Tuning a nanobody against L-rhamnose mutarotase

The target, L-rhamnose mutarotase from Bacteroidota: MKRILQFTIICLTAVISNACQRETVQFDEYVFAIQLVNDPIKIQEYIAHHKTVWPEVEAGFRKAGYTSIRLYRFENYVTMVIKVPRGTDIRKIATNEALNTEKIKAWNKLMATYQQGLPGAGTWVAMDKLYEFQNPK

The starting binder, a nanobody: QVKLEESGGGLVQAGGSLRLSCAASGRNFFVVANGWFRQTPGKERELVAAITWDGSSTHYADSVKGRFTISRDNAKSTVYLQMNSLKPEDTAVYYCAAKTLFRDWDYWGPGTQVTVSS

A model of the two together, with the target as the first chain:
Amino acid sequence: MKRILQFTIICLTAVISNACQRETVQFDEYVFAIQLVNDPIKIQEYIAHHKTVWPEVEAGFRKAGYTSIRLYRFENYVTMVIKVPRGTDIRKIATNEALNTEKIKAWNKLMATYQQGLPGAGTWVAMDKLYEFQNPK
Amino acid sequence: QVKLEESGGGLVQAGGSLRLSCAASGRNFFVVANGWFRQTPGKERELVAAITWDGSSTHYADSVKGRFTISRDNAKSTVYLQMNSLKPEDTAVYYCAAKTLFRDWDYWGPGTQVTVSS
Repeated sequence: MKRILQFTIICLTAVISNACQRETVQFDEYVFAIQLVNDPIKIQEYIAHHKTVWPEVEAGFRKAGYTSIRLYRFENYVTMVIKVPRGTDIRKIATNEALNTEKIKAWNKLMATYQQGLPGAGTWVAMDKLYEFQNPK
Repeated sequence: QVKLEESGGGLVQAGGSLRLSCAASGRNFFVVANGWFRQTPGKERELVAAITWDGSSTHYADSVKGRFTISRDNAKSTVYLQMNSLKPEDTAVYYCAAKTLFRDWDYWGPGTQVTVSS
């Protein structure tokens, strides 16, 4: 009697576990937008800085727990796509002491000299997700 | 698109109290900290008090510890500075500010005058 019930429960549990694993997303995604100062020389300097990001900045990103950070540009418009581990509050990552060093503060100050906000904003603006297509497979 | 606006400034006698309020509006931003700064003519702005977005941590300048208290009410999108035992040296324009994910103190209110008379 106990062995038959135990067998049935084990099979059902395994099926449910597999389905739950397929629905788990490993990261949360954030998208931000900004404008660069619309000066061709400054735009090229901004691009050049991102070919060799200061090692201390990248080390800070890793230690703070960012999964990835990507920048895309069209003219003086820039979008930033950030991935963090699923369920992570991005503000806890961004306020990690590993990002609060003098070298990283200097990097942020330097980046600010190339940037102007979107109309009505002074810095990066978080983008709302408008649409998502997910192919269920 | 953060907009900050201070209120509650004015004239007060030494030893008195004032409560400053900072109303925040706007969306699509991630504030990590709010702060109060003050400035007298001819001097740079100085940080008076700061609080994290979740209220878990606060910081005070040595000159105001024990007299000033920063707090926040997230339901009202408002940050407060309770100023007790005011001294003439506390006379300044007080600014509220916000720090975002990628920038140091990047958003500022227009300021409110606090004058402490002897």

The site spans target strand residues Phe32, Met80 and Ile82, a helical stretch from Ile90 to Thr95, and a loop around Thr123 and Trp124. The binder meets it with all three variable loops, CDR1, CDR2 and CDR3. Numbering is sequential along each chain rather than by an antibody scheme. All structures and outcomes here are computed, not measured, and real binding may differ.

Each mutant is made from the best design so far and compared with it. Substitutions are always in the binder and carry forward only where stated.

What is the predicted net effect of p.Asn28Gly/p.Leu101Tyr on binding? Result: a net loss. In CDR1, Asn28 has no stable contact, and glycine only grazes target Ala126. In CDR3, tyrosine trades leucine's contact with target Phe32 for Ile82, Ile90, Ala94 and a hydrogen bond to Tyr66. These added contacts do not explain the loss, and neither substitution can be singled out.

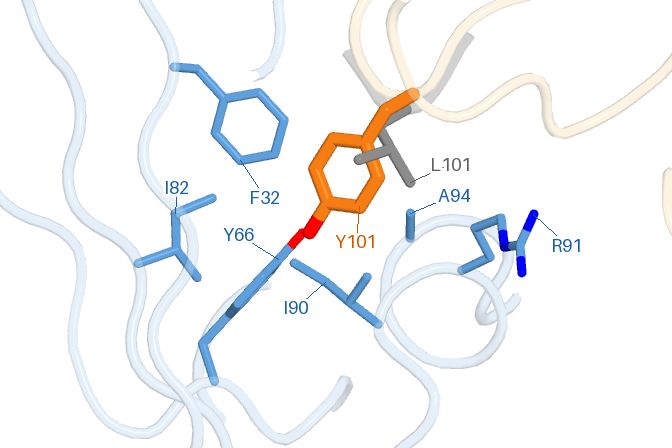
The p.Leu101Tyr substitution near target Phe32, Tyr66 and Ile90, with the old side chain gray, the new one orange and target residues blue. Dashes in these pictures mark polar contacts in a single prediction; some don't hold up in repeat predictions, and the text doesn't count them.

What happens to predicted affinity with p.Phe30Trp/p.Asp106Tyr? Result: it falls. Binder Phe30, in CDR1, lies against target Tyr30, Phe32, Ile90 and Arg91, whereas tryptophan reaches only Ala126, perhaps being too bulky. In CDR3, Tyr106 hydrogen-bonds to the backbone of target Gly122, which aspartate merely brushes.

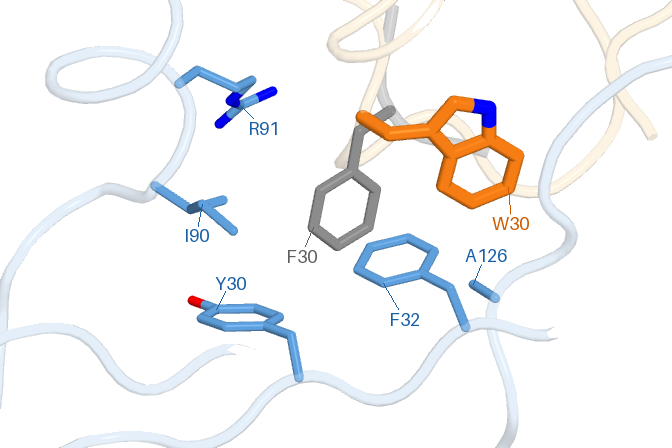
The p.Phe30Trp substitution near target Tyr30, Phe32, Arg91 and Ala126.

Is p.Leu101Tyr/p.Phe102Leu expected to favour binding? Result: no, it is unfavourable. Tyr101 keeps target Phe32 and adds Ile82 and Ala94. Next door, Phe102 sits among target Met80, Ile82 and Trp124, and the smaller leucine lets go of Ile82. Binder Arg103 also loses target Ala112 and Gln115.

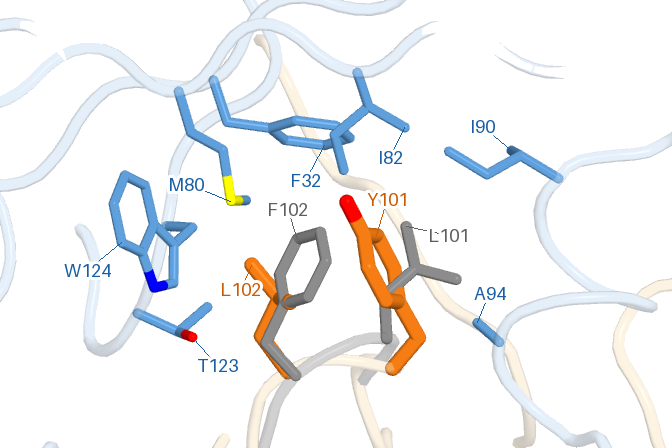
The p.Leu101Tyr/p.Phe102Leu substitutions near target Phe32, Met80, Ile82 and Trp124.

In modelled binding, is p.Phe30Ile an improvement or a regression? Result: neither; it performs on par. Isoleucine gives up target Tyr30 and Ile90 but holds Phe32 and Arg91, while binder Gln1 and Tyr107 gain hydrogen bonds to the target backbone. An aromatic ring seems dispensable here.

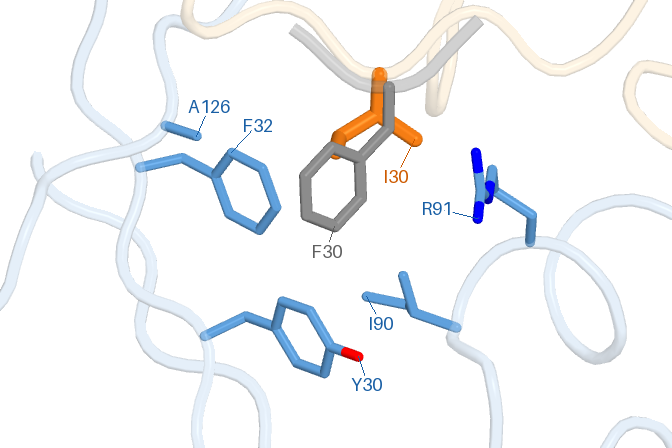
The p.Phe30Ile substitution near target Tyr30, Phe32, Ile90 and Arg91.

What net effect is predicted for p.Phe30Gln/p.Phe102Leu? Result: a net loss in binding. Polar Gln30 makes only glancing contacts where phenylalanine was well seated. Leu102 keeps target Met80 and Trp124 but swaps Ile82 for Phe32, and the binder shifts. Either substitution could weaken the hydrophobic fit.

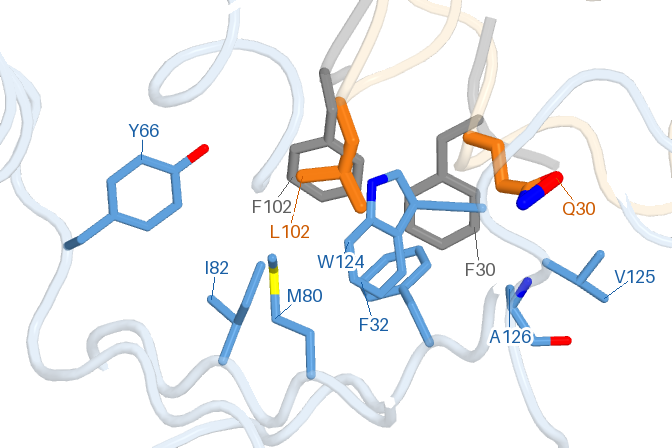
The p.Phe30Gln/p.Phe102Leu substitutions near target Phe32, Met80, Ile82 and Trp124.

How does computed affinity respond to p.Phe102Val? Result: it falls. Valine touches target Phe32 and Trp124 but misses Met80 and Ile82. The binder moves, and its Phe30 loses target Tyr30, Ile90 and Arg91. This single substitution suggests that a large side chain at 102 anchors more than its own loop.

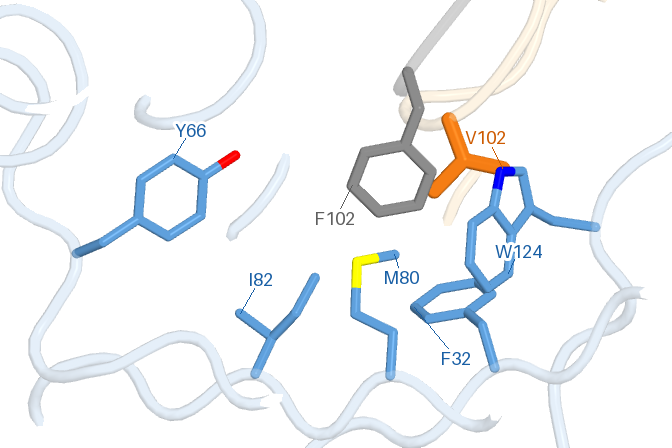
The p.Phe102Val substitution near target Met80, Ile82 and Trp124.

Is p.Asp106Tyr alone predicted to be favourable? Result: it is neutral. Tyrosine again bonds to the backbone of target Gly122 and rests on Gly122 and Thr123, but contacts with target Arg91, Ile82 and Ala112 lapse elsewhere. This points to Trp30 as the likelier liability in the earlier pair.

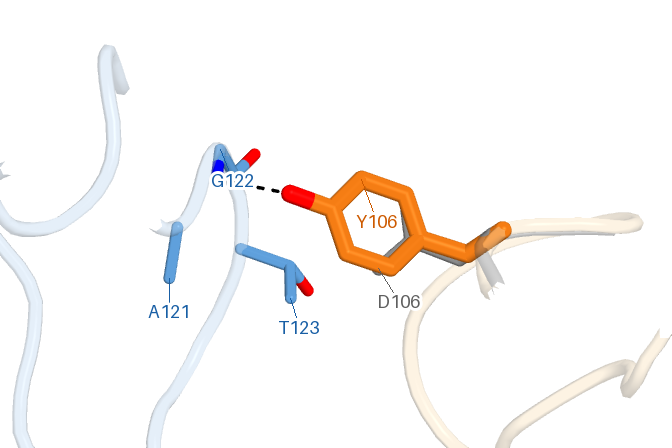
The p.Asp106Tyr substitution near target Gly122 and Thr123, with the old binder laid onto the new pose.

Does p.Asp106Lys improve or worsen predicted binding? Result: it is a regression. Lysine reverses the charge and leans on target Gly122. The same contacts lapse elsewhere as with tyrosine, this time without a hydrogen bond that might compensate.

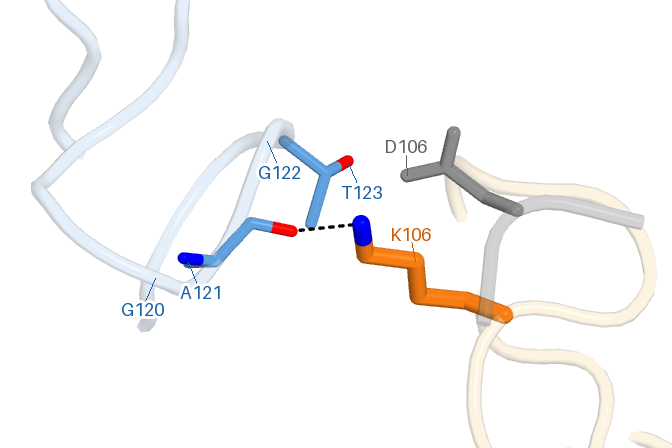
The p.Asp106Lys substitution near target Gly122 and Thr123.

What is the expected net effect of p.Trp53Gln/p.Leu101Trp? Result: a large loss in binding. Trp53, in CDR2, covers target Asp89, Arg91, Lys92 and Thr95, and Leu101 meets target Phe32. The mutant cannot be placed reliably, so its contacts are unknown. Losing the ring at 53 or crowding 101 could each be responsible.

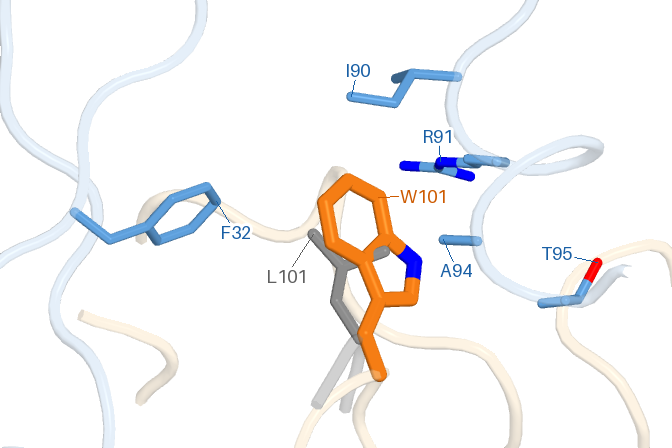
The p.Leu101Trp substitution near target Phe32, Ile90 and Ala94.

What does p.Leu101Ser do to modelled affinity? Result: it falls sharply. A small polar group replaces the leucine against target Phe32, and no dependable binding arrangement emerges. That modest hydrophobic contact appears to matter greatly.

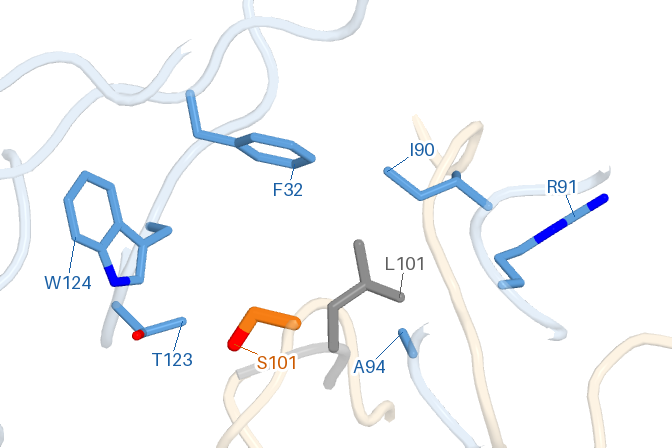
The p.Leu101Ser substitution near target Phe32, Ile90 and Trp124.

Is p.Phe29Val/p.Trp53Phe a favourable change for predicted binding? Result: yes, and both substitutions carry forward. In CDR1, Val29 meets target Thr123, where phenylalanine had no lasting partner. Phe53 releases target Thr95 but retains Asp89, Arg91 and Lys92, whose long basic side chains offer a ring some nonpolar surface. Binder Asn28 also bonds to the backbone of target Ala126. The credit cannot be divided.

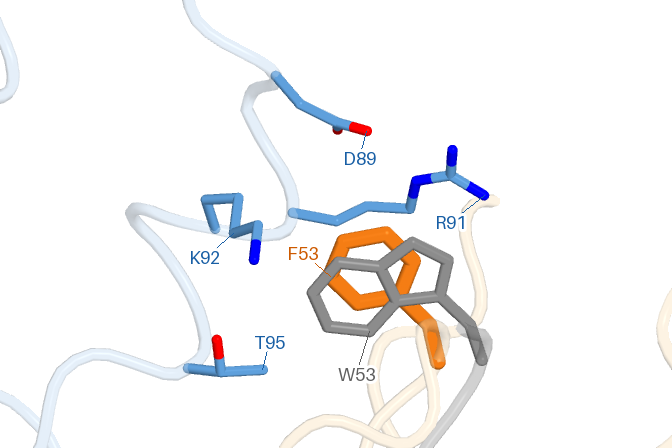
The p.Trp53Phe substitution near target Asp89, Arg91, Lys92 and Thr95.

Is p.Phe53Trp/p.Phe102Val an improvement or a regression in computed binding? Result: a large regression. The restored Trp53 holds target Arg91 and Lys92 but not Asp89. In the best design so far, Phe102 nestles among target Phe61, Tyr66, Ile69, Met80 and Ile82; valine touches just Met80 and Trp124. Since valine also hurts alone, it probably contributes here.

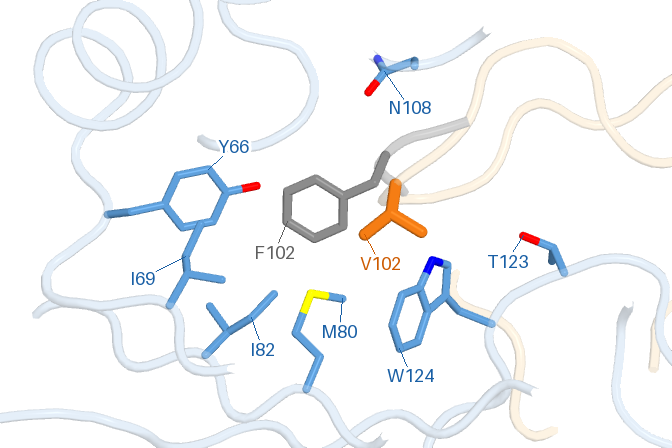
The p.Phe102Val substitution near target Tyr66, Ile69, Met80 and Trp124.

What net change in binding is predicted for p.Leu101Trp/p.Arg103Leu? Result: a large loss. Leu101 now lies on target Phe32 and Ile90, while Arg103 hydrogen-bonds to target Gln115 and the Gly122 backbone, which a leucine side chain cannot do. The mutant has no trustworthy placement. Both mutants containing Trp101 share this fate, though neither isolates it.

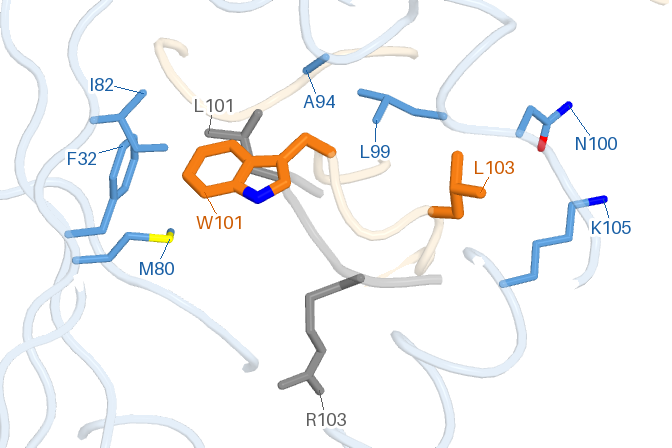
The p.Leu101Trp/p.Arg103Leu substitutions near target Phe32, Ala94, Leu99 and Asn100.

What happens to expected affinity with p.Phe30Val/p.Val32Ile, both in CDR1? Result: it rises, and the pair carries forward. Val30 sheds target Tyr30, Ile90 and Ala126 but keeps Phe32 and Arg91, as isoleucine did. Binder Ile32 stays on target Ala94 and Thr95 while leaving Arg91, and binder Phe53 gains Thr95. Redistributing bulk may seat the loop better against the helix, though neither substitution is tested alone.

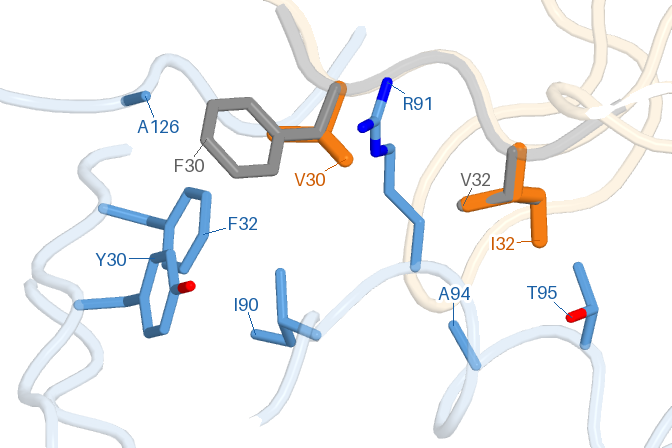
The p.Phe30Val/p.Val32Ile substitutions near target Phe32, Arg91, Ala94 and Thr95.

Is p.Ala33Lys/p.Phe53Tyr predicted to help binding? Result: it neither helps nor harms. Lys33, in CDR1, reaches target Thr95, where alanine had no regular contact. Tyr53 keeps phenylalanine's partners and adds a hydrogen bond to the backbone of target Lys92. However, binder Asp54 loses its salt bridge to that lysine, and gains and losses may cancel.

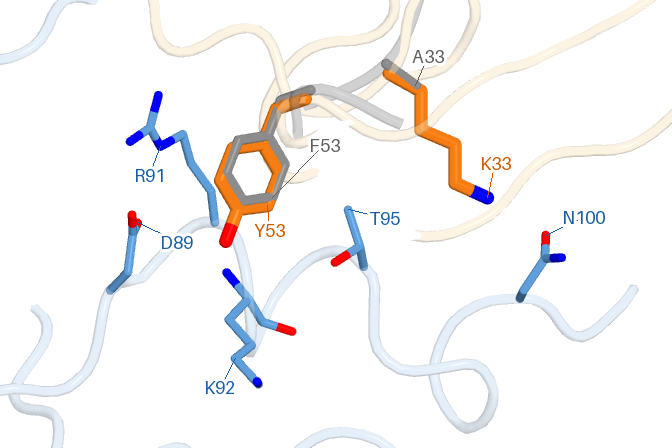
The p.Ala33Lys/p.Phe53Tyr substitutions near target Arg91, Lys92 and Thr95.

In predicted binding, is p.Leu101Thr a step forward or back? Result: a regression. Threonine leaves target Phe32 and only skims Tyr66, Ala94 and Trp124. Like serine, it is probably too short and polar for this hydrophobic surface.

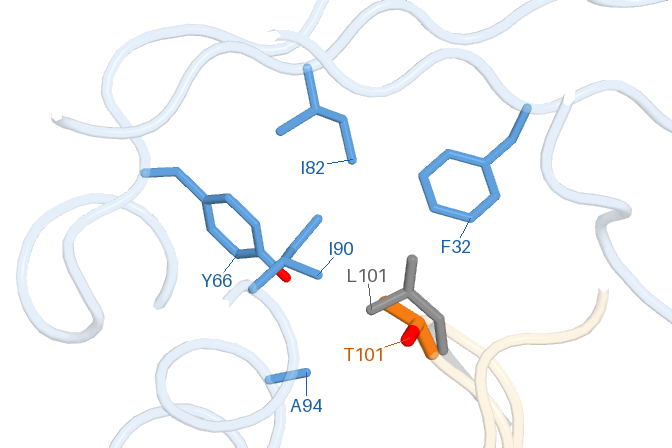
The p.Leu101Thr substitution near target Phe32, Tyr66 and Ala94.

What is the modelled net effect of p.Lys99Gln? Result: a net gain in binding, and it carries forward. Neither side chain at this CDR3 position holds a stable target contact, so the effect seems indirect. Binder Arg27 gains a salt bridge to target Asp128, Leu101 reaches target Ile90, and the Phe102 backbone bonds to target Asn108, although some contacts with target Thr95 and Thr123 disappear. Removing the charge may let the loops settle differently.

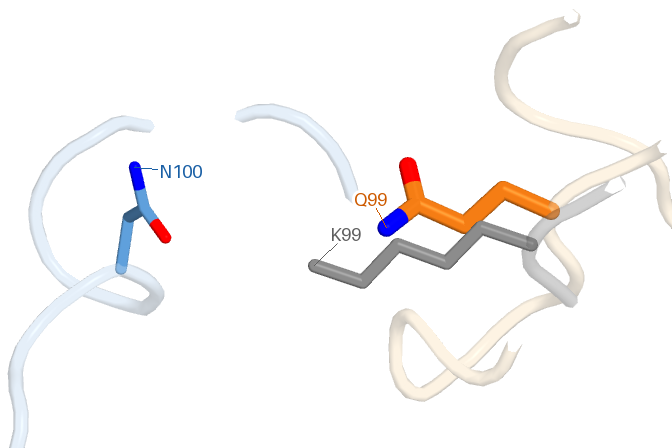
The p.Lys99Gln substitution near target Asn100.

What becomes of predicted affinity with p.Phe102Ser/p.Asp106Ala? Result: it falls. Ser102 preserves the backbone bond to target Asn108 but loses Met80 and Trp124. Ala106 still touches target Thr123 but cannot make aspartate's hydrogen bond to it. Both losses plausibly count.

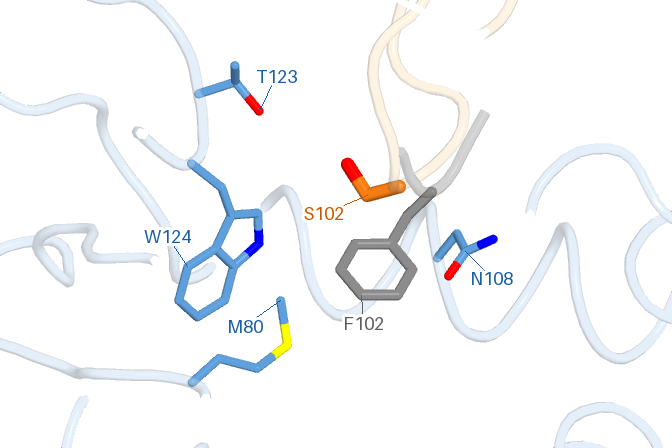
The p.Phe102Ser substitution near target Met80, Asn108 and Trp124.

The best design overall is p.Phe29Val/p.Phe30Val/p.Val32Ile/p.Trp53Phe/p.Lys99Gln, with a confidently modelled interface and far better predicted binding than the start.

Its sequence: QVKLEESGGGLVQAGGSLRLSCAASGRNVVVIANGWFRQTPGKERELVAAITFDGSSTHYADSVKGRFTISRDNAKSTVYLQMNSLKPEDTAVYYCAAQTLFRDWDYWGPGTQVTVSS

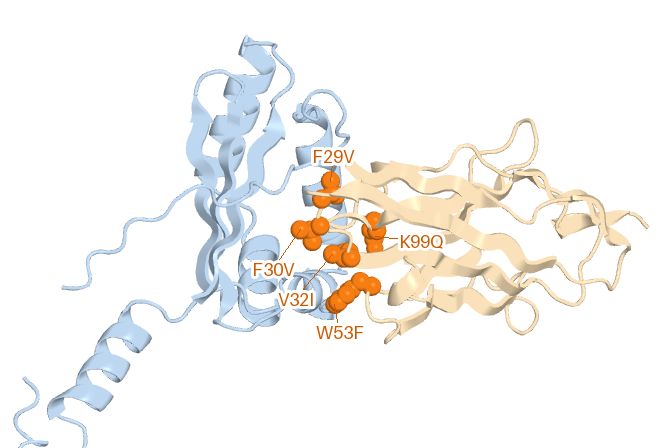
The final complex, with the target pale blue, the binder pale orange and side chains that differ from the start as orange spheres.

What does this target want from a binder? The predictions favour a hydrophobic core from CDR3: Leu101 against target Phe32 and Ile90, and Phe102 against target Met80 and Trp124. Along the helix, they favour compact branched residues at binder positions 30 and 32, and a ring such as phenylalanine at 53 over target Arg91 and Lys92. Neutral glutamine is preferred to lysine at binder position 99.

Polar contacts surround this core in the final model. Binder Arg27 and Asp54 form salt bridges with target Asp128 and Lys92, and Asn28 bonds to target Ala126 and Asp128. Binder Arg103 bonds to the target backbone from Ala94 to Asn96, while Asp106 and Tyr107 hold the loop at target Gly122 and Thr123.

The predictions argue against small polar residues at binder position 101, shrinking Phe102, and lysine at 106. On the less certain evidence of paired substitutions, they also discourage large rings at 101, tryptophan or glutamine at 30, and giving up the ring at 53 or the arginine at 103.